Designing an antibody against heat shock protein 15

The target is heat shock protein 15 from a Gammaproteobacteria bacterium: MRIDRWLWCARFFKSRSAAAEAVRGGHVRVNGQRVKPAHAVKIGDALRCTYAHGNERDVAIVGLPKRRGPPAEAAACYVESAESIERRRRAAEERSARTSFAPPTSGRPDKRTRRLLLKARQRGPLSEP

The starting antibody Fv, with heavy (HC) and light (LC) chains each numbered sequentially: VH: QVQLQQSGAELVKPGASVKLSCKASGYTFTYSSMHWVKQRPGQGLEWIGEIIPLFDTTNYNQIFEGKATLTVDKSSTTAYLQLSSLTSEDSAVYYCARLYKEYLGMDYWGQGTSVTVSS VL: DIVMTQSPSSLTVTAGEKVTMTCKSSQSFDPNFPFWKFYTWYQQIPGQPPKLLIYWLSKRFSGVPDRFTGSGSGTDFTLTISSVQAEDLAVYYCQNLSRGQRTFGVGTKLELK

A model of the two together, with the target as the first chain:
């Protein structure tokens, strides 16, 4: 099973082309190595997915899905390290603390500002739940 | 409570096949991998392979490719191990065990099924 | 293929003694991938199925006494029993689960004098 298809089926990316771009861009490492989007993954492979702000998501492959199913099926395909979960939690708290100090001024949409911040943060393969 | 109930002891002849069963209960059968482990008398544990019922995907120890076949019946929450072309080397206790991904460990084991291959 | 080398093959000790057994992986893992550092220990009491003892290198499974300690780094992993009890008579197996091979060590047999 190709890594780009796996990443899409496991819901790391909203499209297969986005997954392939992330792999080509070096944002996804398999067992410590940069790979091509066509790289075949197997059960037990360790993935590291990197984000724009330097946060990393460390997962082990424990399932090879046949389709992009609902979130529960996707979550059954991998396990994330406790360290990786904690890093993501701290990064989210830091962003929230920064956003709470930003004044809502100048007629600019708060939604527009949030989208720009989320976009920069999501240069890696992960999106907000 | 998680339980894995294995089928009864088997006495079989060389060259035959046998199909062992493992009935699972007390958890969501489809989301956890089921593992099979061989233990010959007085010997250590030997991993045979795993199957993930949700995907029907298998991963075998190379030495058991062609010997062992893993299947599941999702409706009865039962996993199966089929052993083909039996020899005396296949005489062992066979365990099923659930791997829970949050532990990356086999946290529940069946009681074992004894297979005896004799001429 | 990953080979798990377990030593010693057997130990004979007096109740209350501290014991240490080791498990060594044939392959060194990248220290930046912590899943590859984590090993699992199983206890098998004679006549019983194996049971999970230690997971994620050092975490005790539910109901495991705190005299059992898992530790290690790189390719070397240890199980320590701080004060052996009579009920600890068993064979202990390590397993590496980080690569799809799921290989067990050959076991360490613990006996009391």
């Amino acid at each position: 099973m190709r890594i780009d298809r796996w990443l899409w089926c496991a819901r790391f990316f909203k499209s297969r082309s986005a997954a392939a771009e992330a792999v080509r861009g070096g944002h996804v490492r398999v067992n410590g190595q940069r790979v091509k989007p066509a790289h075949a993954v197997k059960i037990g492979d360790a993935l590291r997915c990197t984000y724009a702000h330097g946060n990393e998501r460390d997962v082990a492959i424990v399932g090879l899905p046949k389709r992009r199913g609902p979130p529960a099926e996707a979550a059954a395909c991998y396990v994330e390290s406790a360290e990786s979960i904690e890093r993501r939690r701290r990064a989210a708290e830091e962003r929230s603390a920064r956003t709470s100090f930003a004044p809502p001024t100048s007629g600019r949409p708060d939604k527009r500002t949030r989208r720009l911040l989320l976009k920069a943060r999501q240069r890696g393969p992960l999106s907000e739940p | 409570q998680v339980q894995l109930q294995q089928s009864g002891a088997e006495l079989v002849k060389p060259g035959a096949s046998v199909k062992l069963s493992c009935k699972a209960s007390g958890y969501t059968f489809t989301y956890s991998s089921m593992h099979w482990v061989k233990q010959r008398p007085g010997q250590g544990l030997e991993w045979i392979g795993e199957i993930i019922p949700l995907f029907d995907t298998t991963n075998y120890n190379q030495i058991f490719e062609g010997k062992a076949t893993l299947t599941v019946d999702k409706s009865s929450t039962t996993a199966y191990l089929q052993l083909s072309s039996l020899t005396s080397e296949d005489s062992a206790v066979y365990y099923c065990a659930r791997l829970y991904k949050e532990y990356l460990g086999m946290d529940y084991w069946g009681q074992g099924t004894s297979v005896t291959v004799s001429s | 293929d990953i080979v798990m080398t377990q030593s010693p093959s057997s130990l004979t000790v007096t109740a209350g003694e501290k014991v240490t057994m080791t498990c060594k992986s044939s392959q060194s893992f990248d220290p930046n991938f912590p899943f590859w550092k984590f090993y699992t220990w199983y206890q098998q009491i004679p006549g019983q199925p194996p049971k999970l003892l230690i997971y994620w290198l050092s975490k005790r499974f539910s109901g495991v006494p705190d005299r059992f300690t898992g530790s290690g780094s790189g390719t070397d992993f240890t199980l320590t029993i701080s004060s052996v009890q009579a009920e600890d008579l068993a064979v202990y197996y390590c397993q590496n689960l980080s690569r799809g091979q799921r290989t067990f060590g050959v076991g360490t047999k613990l006996e009391l004098k």

All structures and binding effects here are computed rather than measured.

1. If HC threonine 57 to methionine and HC leucine 104 to threonine go into the binder, is the complex more or less stable? Much less stable, by prediction. Beforehand, HC Thr57 in CDR-H2 rests on the target's Leu64, and HC Leu104 in CDR-H3 on its Val79. The mutant cannot be placed reliably, so neither replacement can be singled out, and the starting sequence remains the working design.

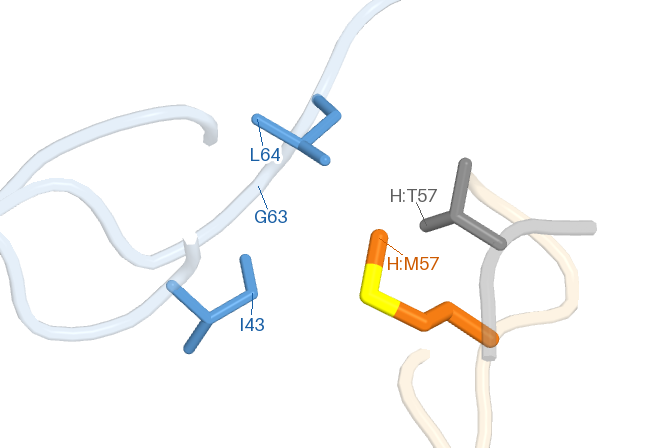
HC threonine 57 to methionine near the target's Ile43, Gly63 and Leu64, with the old side chain gray, the new one orange and target residues blue. The close-ups each come from a single predicted structure, whose polar contacts are dashed; the discussion ignores those that don't recur across predictions.

2. Might you tell me whether HC leucine 104 to tryptophan with LC phenylalanine 35 to tryptophan makes a weaker or stronger binder? A far weaker one, the model says. LC Phe35 in CDR-L1 normally covers the target's Asp58, Val59, Ala60 and Ser81, while HC Leu104 meets Val79. Two bulky indole rings may crowd these sites, but no dependable pose emerges to show it.

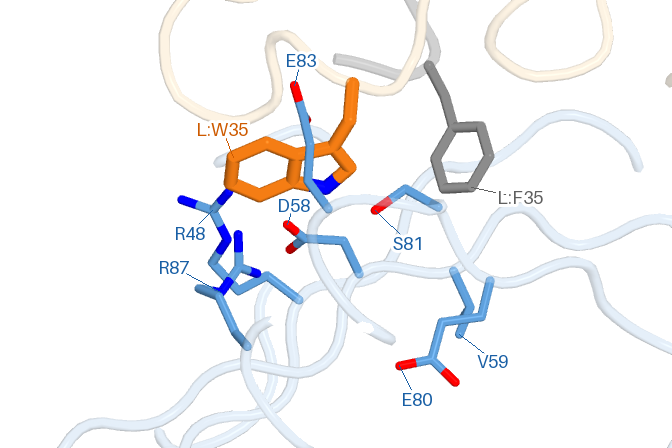
LC phenylalanine 35 to tryptophan, laid onto the earlier pose, near the target's Asp58, Val59 and Ser81.

3. What consequence do LC phenylalanine 35 to leucine and LC serine 98 to threonine have for binding? Essentially none is predicted. LC Leu35 keeps all of the ring's partners and adds the target's Ala46, suggesting that this patch needs greasy bulk more than aromaticity. LC position 98, in CDR-L3, only grazes the target's Gly44 either way. The working design stands.

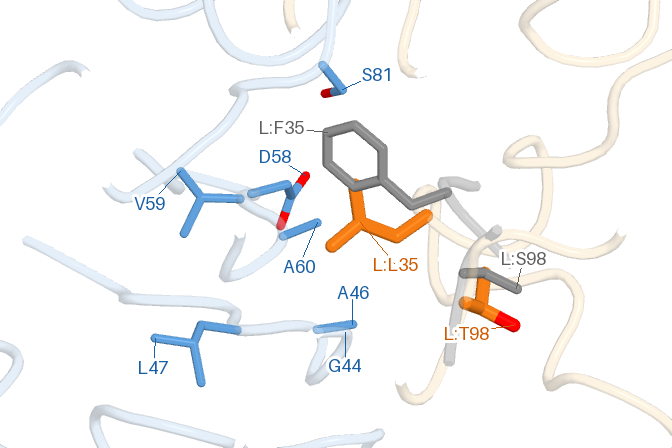
LC phenylalanine 35 to leucine and serine 98 to threonine, with the target's Gly44, Ala46 and Asp58 to Ala60.

4. What's the outcome of HC leucine 99 to aspartate with LC asparagine 32 to aspartate? A predicted improvement, and both are kept. HC position 99, in CDR-H3, has no lasting target contact before or after. In CDR-L1, LC Asp32 merely brushes the target's Arg48, losing the asparagine's backbone hydrogen bond. Elsewhere, HC Asp56 takes over from HC Phe55 in bonding to the target's Lys66, HC Phe55 gains Ala76, and HC Leu104 moves from Val79 to Val62. The benefit may be indirect.

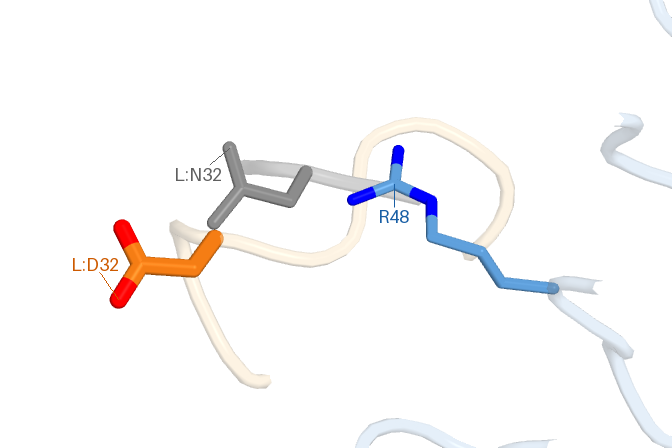
LC asparagine 32 to aspartate beside the target's Arg48.

5. With HC isoleucine 52 to tyrosine, is the complex more or less stable? More stable in the model, and the tyrosine joins the working design. HC Ile52 in CDR-H2 only skims the target's Ile43, Val62 and Gly63. The tyrosine lies against Val62 and Gly63 and hydrogen-bonds to the backbone of Ala76. A flat ring with a polar tip seems suited to spanning this loop and the adjacent helix.

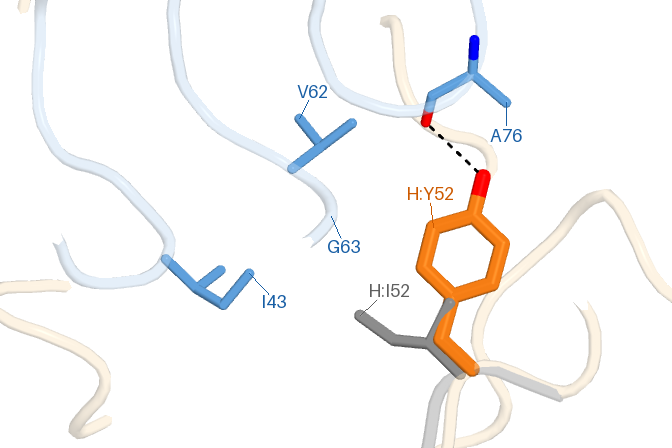
HC isoleucine 52 to tyrosine with the target's Val62, Gly63 and Ala76.

6. I wonder, does HC threonine 57 to valine with LC phenylalanine 33 to tyrosine weaken or strengthen binding? It is expected to weaken it. HC Val57 firms up a faint contact with the target's Leu64. In CDR-L1, LC Tyr33 keeps the target's Asn31 and Ala46 and adds a hydrogen bond to Asn31, but loses Gly32. The hydroxyl may displace the ring, though either replacement could be responsible.

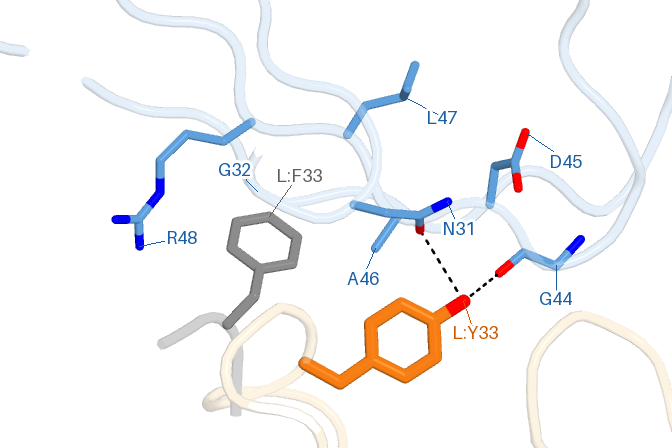
LC phenylalanine 33 to tyrosine near the target's Asn31, Gly32 and Ala46.

7. What follows from HC glutamate 50 to methionine and HC aspartate 56 to glutamine, both in CDR-H2? Computed binding becomes much weaker. HC Met50 presses on the target's Ile43, which the glutamate hardly reaches, but HC Gln56 loses the backbone hydrogen bond to Lys66. LC Arg99 also leaves the target's Lys42. New contacts from HC Lys101 to the target's Tyr78 and LC Pro34 to its Asp58 apparently cannot compensate.

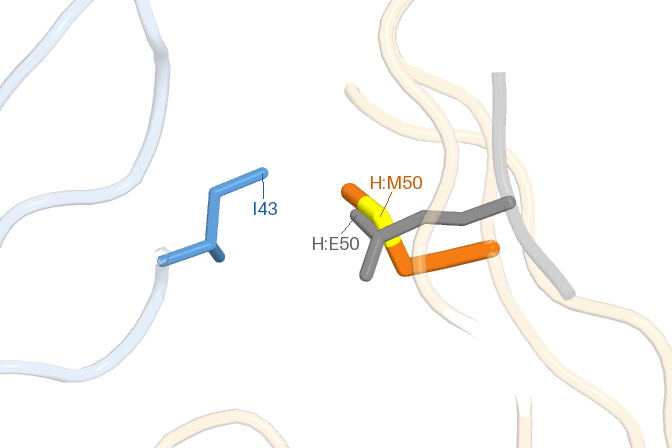
HC glutamate 50 to methionine beside the target's Ile43.

8. How does binding fare with LC tryptophan 36 to glycine and LC glutamine 101 to leucine? It improves in the prediction, and both carry forward. Neither original residue holds the target. LC Gly36 in CDR-L1 just grazes its Ala46, and LC Leu101 in CDR-L3 stays clear. However, LC Phe35 regains the target's Val59 and Ala60, and HC Lys101 bonds to the backbone of Tyr78. Removing the indole perhaps lets CDR-L1 settle, but the pair is not tested separately.

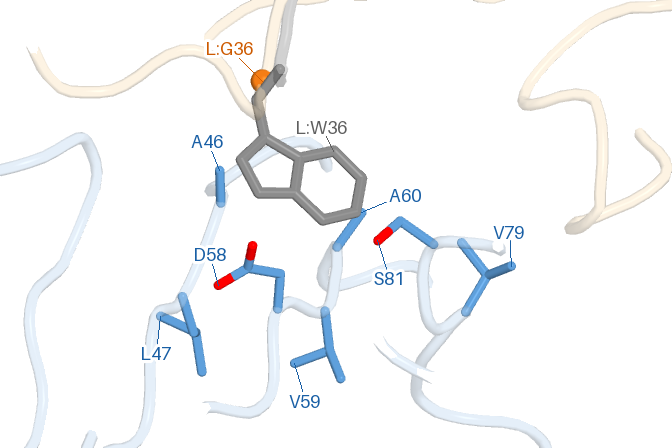
LC tryptophan 36 to glycine near the target's Ala46, Val59 and Ala60.

9. If LC leucine 97 to isoleucine goes in, is the complex more or less stable? It is modelled as far less stable. LC Leu97 in CDR-L3 sits against the target's Gly44, a contact isoleucine loses. LC Phe38 also leaves Gly44 and Ala46, and HC Asp56 releases Lys66, although HC Lys101 gains Ala76. The two side chains are equally large and similarly greasy, so shape probably matters.

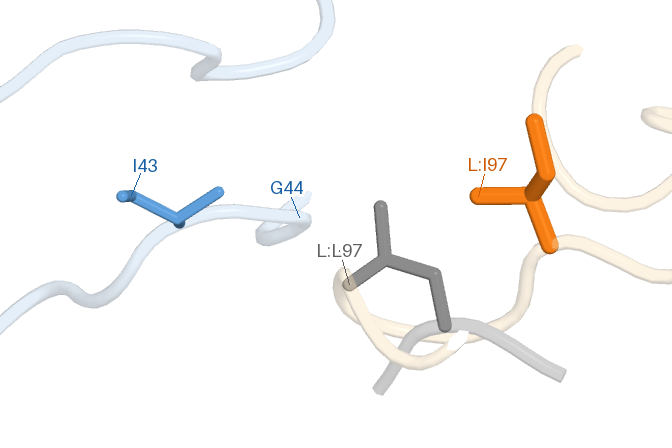
LC leucine 97 to isoleucine by the target's Ile43 and Gly44.

10. Could you say whether HC phenylalanine 55 to glutamate with LC lysine 59 to arginine gives a weaker or stronger binder? Far weaker, by computation, with no trustworthy pose. HC Phe55 in CDR-H2 nestles among the target's Gly63, Leu64, Pro65, Ala76 and Cys77, whereas LC Lys59 in CDR-L2 scarcely meets Glu83. Putting a charge into that nonpolar patch is the likelier cause, though it is not isolated.

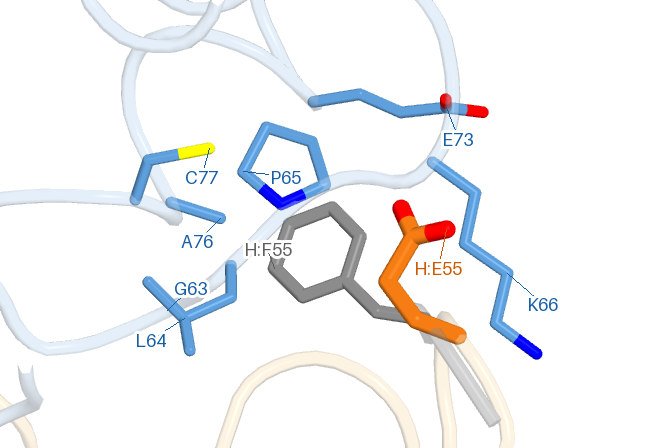
HC phenylalanine 55 to glutamate, laid onto the earlier pose, among the target's Leu64, Pro65, Ala76 and Cys77.

11. What do HC tyrosine 52 to threonine and HC asparagine 59 to tyrosine do to binding? Predicted binding becomes weaker. HC Thr52 loses the target's Val62, Gly63 and Ala76. Farther along CDR-H2, HC Tyr59 turns a light touch on Ile43 into packing on Ile43 and Leu64. Meanwhile, HC Lys101 loses the target's Tyr78 and HC Leu104 its Val79. A ring at 59 seems no substitute for one at 52.

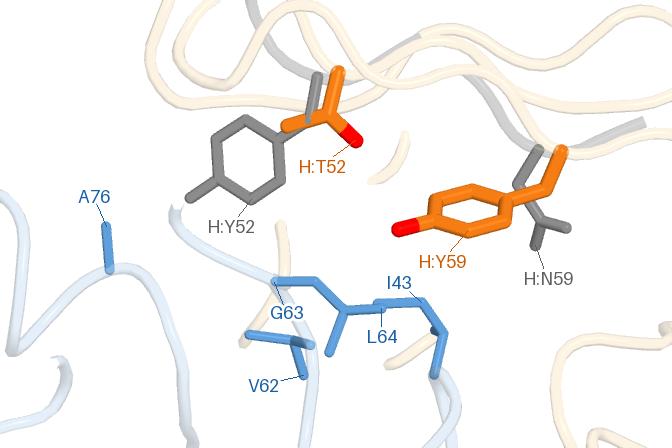
HC tyrosine 52 to threonine and asparagine 59 to tyrosine, with the target's Ile43, Val62, Leu64 and Ala76.

12. What's the outcome of LC arginine 99 to histidine? A large predicted reduction. LC Arg99 in CDR-L3 forms a salt bridge with the target's Asp45, lies along Lys42 and hydrogen-bonds to the backbone of Ala40. Histidine, shorter and mostly neutral, only brushes Asn31 and Ile43, and other binder contacts with Lys66, Val62 and Gly44 also go. This site appears to need both reach and positive charge.

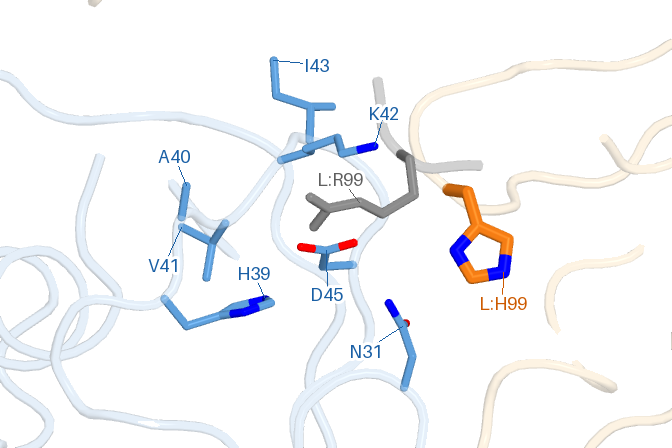
LC arginine 99 to histidine near the target's Ala40, Lys42 and Asp45.

13. With LC leucine 97 to methionine, is the complex more or less stable? Far less stable, the model says. Like isoleucine, methionine loses the target's Gly44, as does LC Phe38. The HC contacts with Lys66 and between HC Leu104 and Val62 also lapse, while LC Phe33 gains the target's Leu47 and LC Pro34 its Asp58. Leucine's particular branching may be what fits against the glycine.

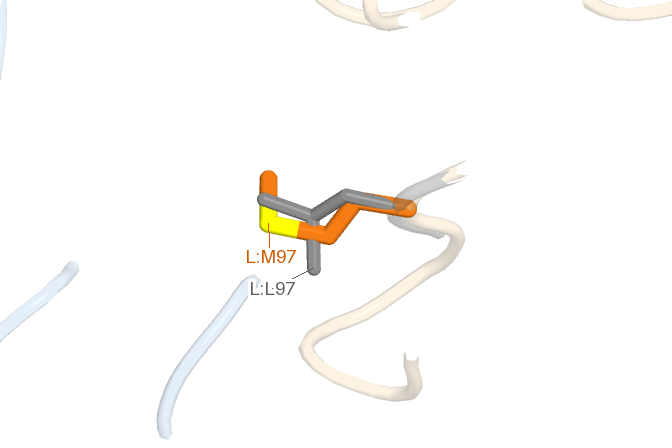
LC leucine 97 to methionine, with the old binder laid onto the new pose and no target residue close enough to draw.

14. I wonder, is the binder weaker or stronger with HC glutamate 50 to glutamine and LC phenylalanine 38 to leucine? Weaker, as computed. HC position 50 still just skims the target's Ile43. LC Phe38 in CDR-L1 spans the target's Gly44, Ala46 and Ala60, and leucine holds none of them. The HC shifts too, gaining contacts with Ala76, Leu64 and Ile43 but losing some with Lys66 and Val62. The missing ring is a plausible cause, though the lost charge may contribute.

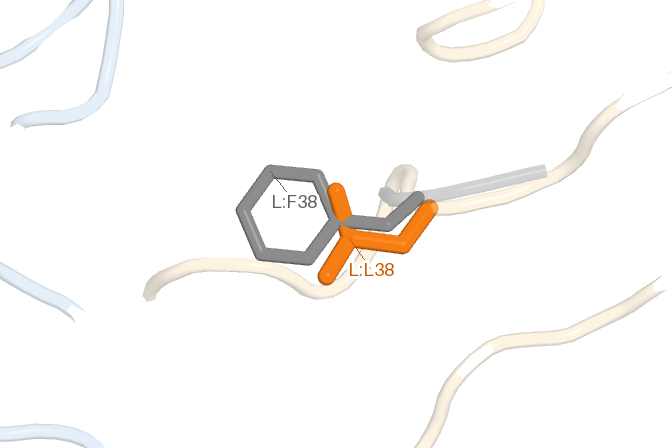
LC phenylalanine 38 to leucine, with the old binder laid onto the new pose and no target residue close enough to draw.

15. What consequence do HC aspartate 56 to glutamine and LC serine 98 to tyrosine have? Predicted binding is about unchanged, and neither is kept. HC Gln56 trades the hydrogen bond to the target's Lys66 for a glancing contact. LC Ser98 has no steady partner, and the tyrosine only grazes the target's Asn31. This hints that the methionine was costlier than the glutamine in mutant 7, although the accompanying replacements differ.

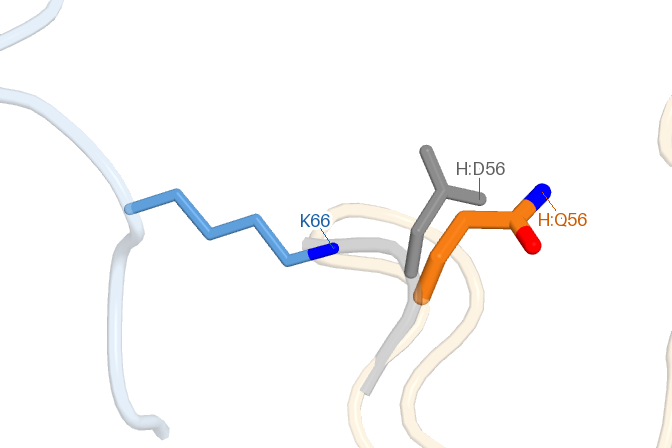
HC aspartate 56 to glutamine beside the target's Lys66.

The best design is mutant 8, predicted to bind far better than the start, with a confidently modelled interface. It carries HC Tyr52 and Asp99 and LC Asp32, Gly36 and Leu101: VH: QVQLQQSGAELVKPGASVKLSCKASGYTFTYSSMHWVKQRPGQGLEWIGEIYPLFDTTNYNQIFEGKATLTVDKSSTTAYLQLSSLTSEDSAVYYCARDYKEYLGMDYWGQGTSVTVSS VL: DIVMTQSPSSLTVTAGEKVTMTCKSSQSFDPDFPFGKFYTWYQQIPGQPPKLLIYWLSKRFSGVPDRFTGSGSGTDFTLTISSVQAEDLAVYYCQNLSRGLRTFGVGTKLELK

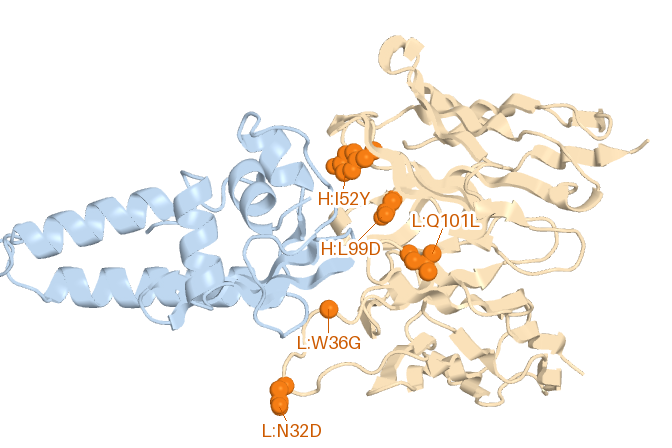
The whole final complex, with the target pale blue, the binder pale orange and side chains that differ from the start as orange spheres.

What does this target want? The predictions favor aromatic rings over its Val62 to Pro65 loop and the helix around Ala76: HC Phe55 for nonpolar packing, and HC Tyr52, which adds a hydrogen bond. HC Lys101 bonds to the target's backbone at Ala75 and Tyr78, and HC Leu104 covers Val62 and Val79.

On the LC, they favor hydrophobic side chains across the target's strands: phenylalanine at 33 and 38, phenylalanine or leucine at 35, and specifically leucine at 97, against Gly44. LC Arg99 supplies the long, positive side chain that pairs with the target's Asp45, while LC Gly100 bonds backbone to backbone with Ile43.

They disfavor swapping LC Leu97 or Arg99 even for similar residues. With less certainty, since these replacements come in pairs, they also disfavor a charge at HC 55, small side chains at HC 52 or LC 38, and changes to HC Glu50 or Leu104. HC 56 and LC 98 look more forgiving, and positions with little direct contact are worth exploring, because they may alter how neighboring residues sit.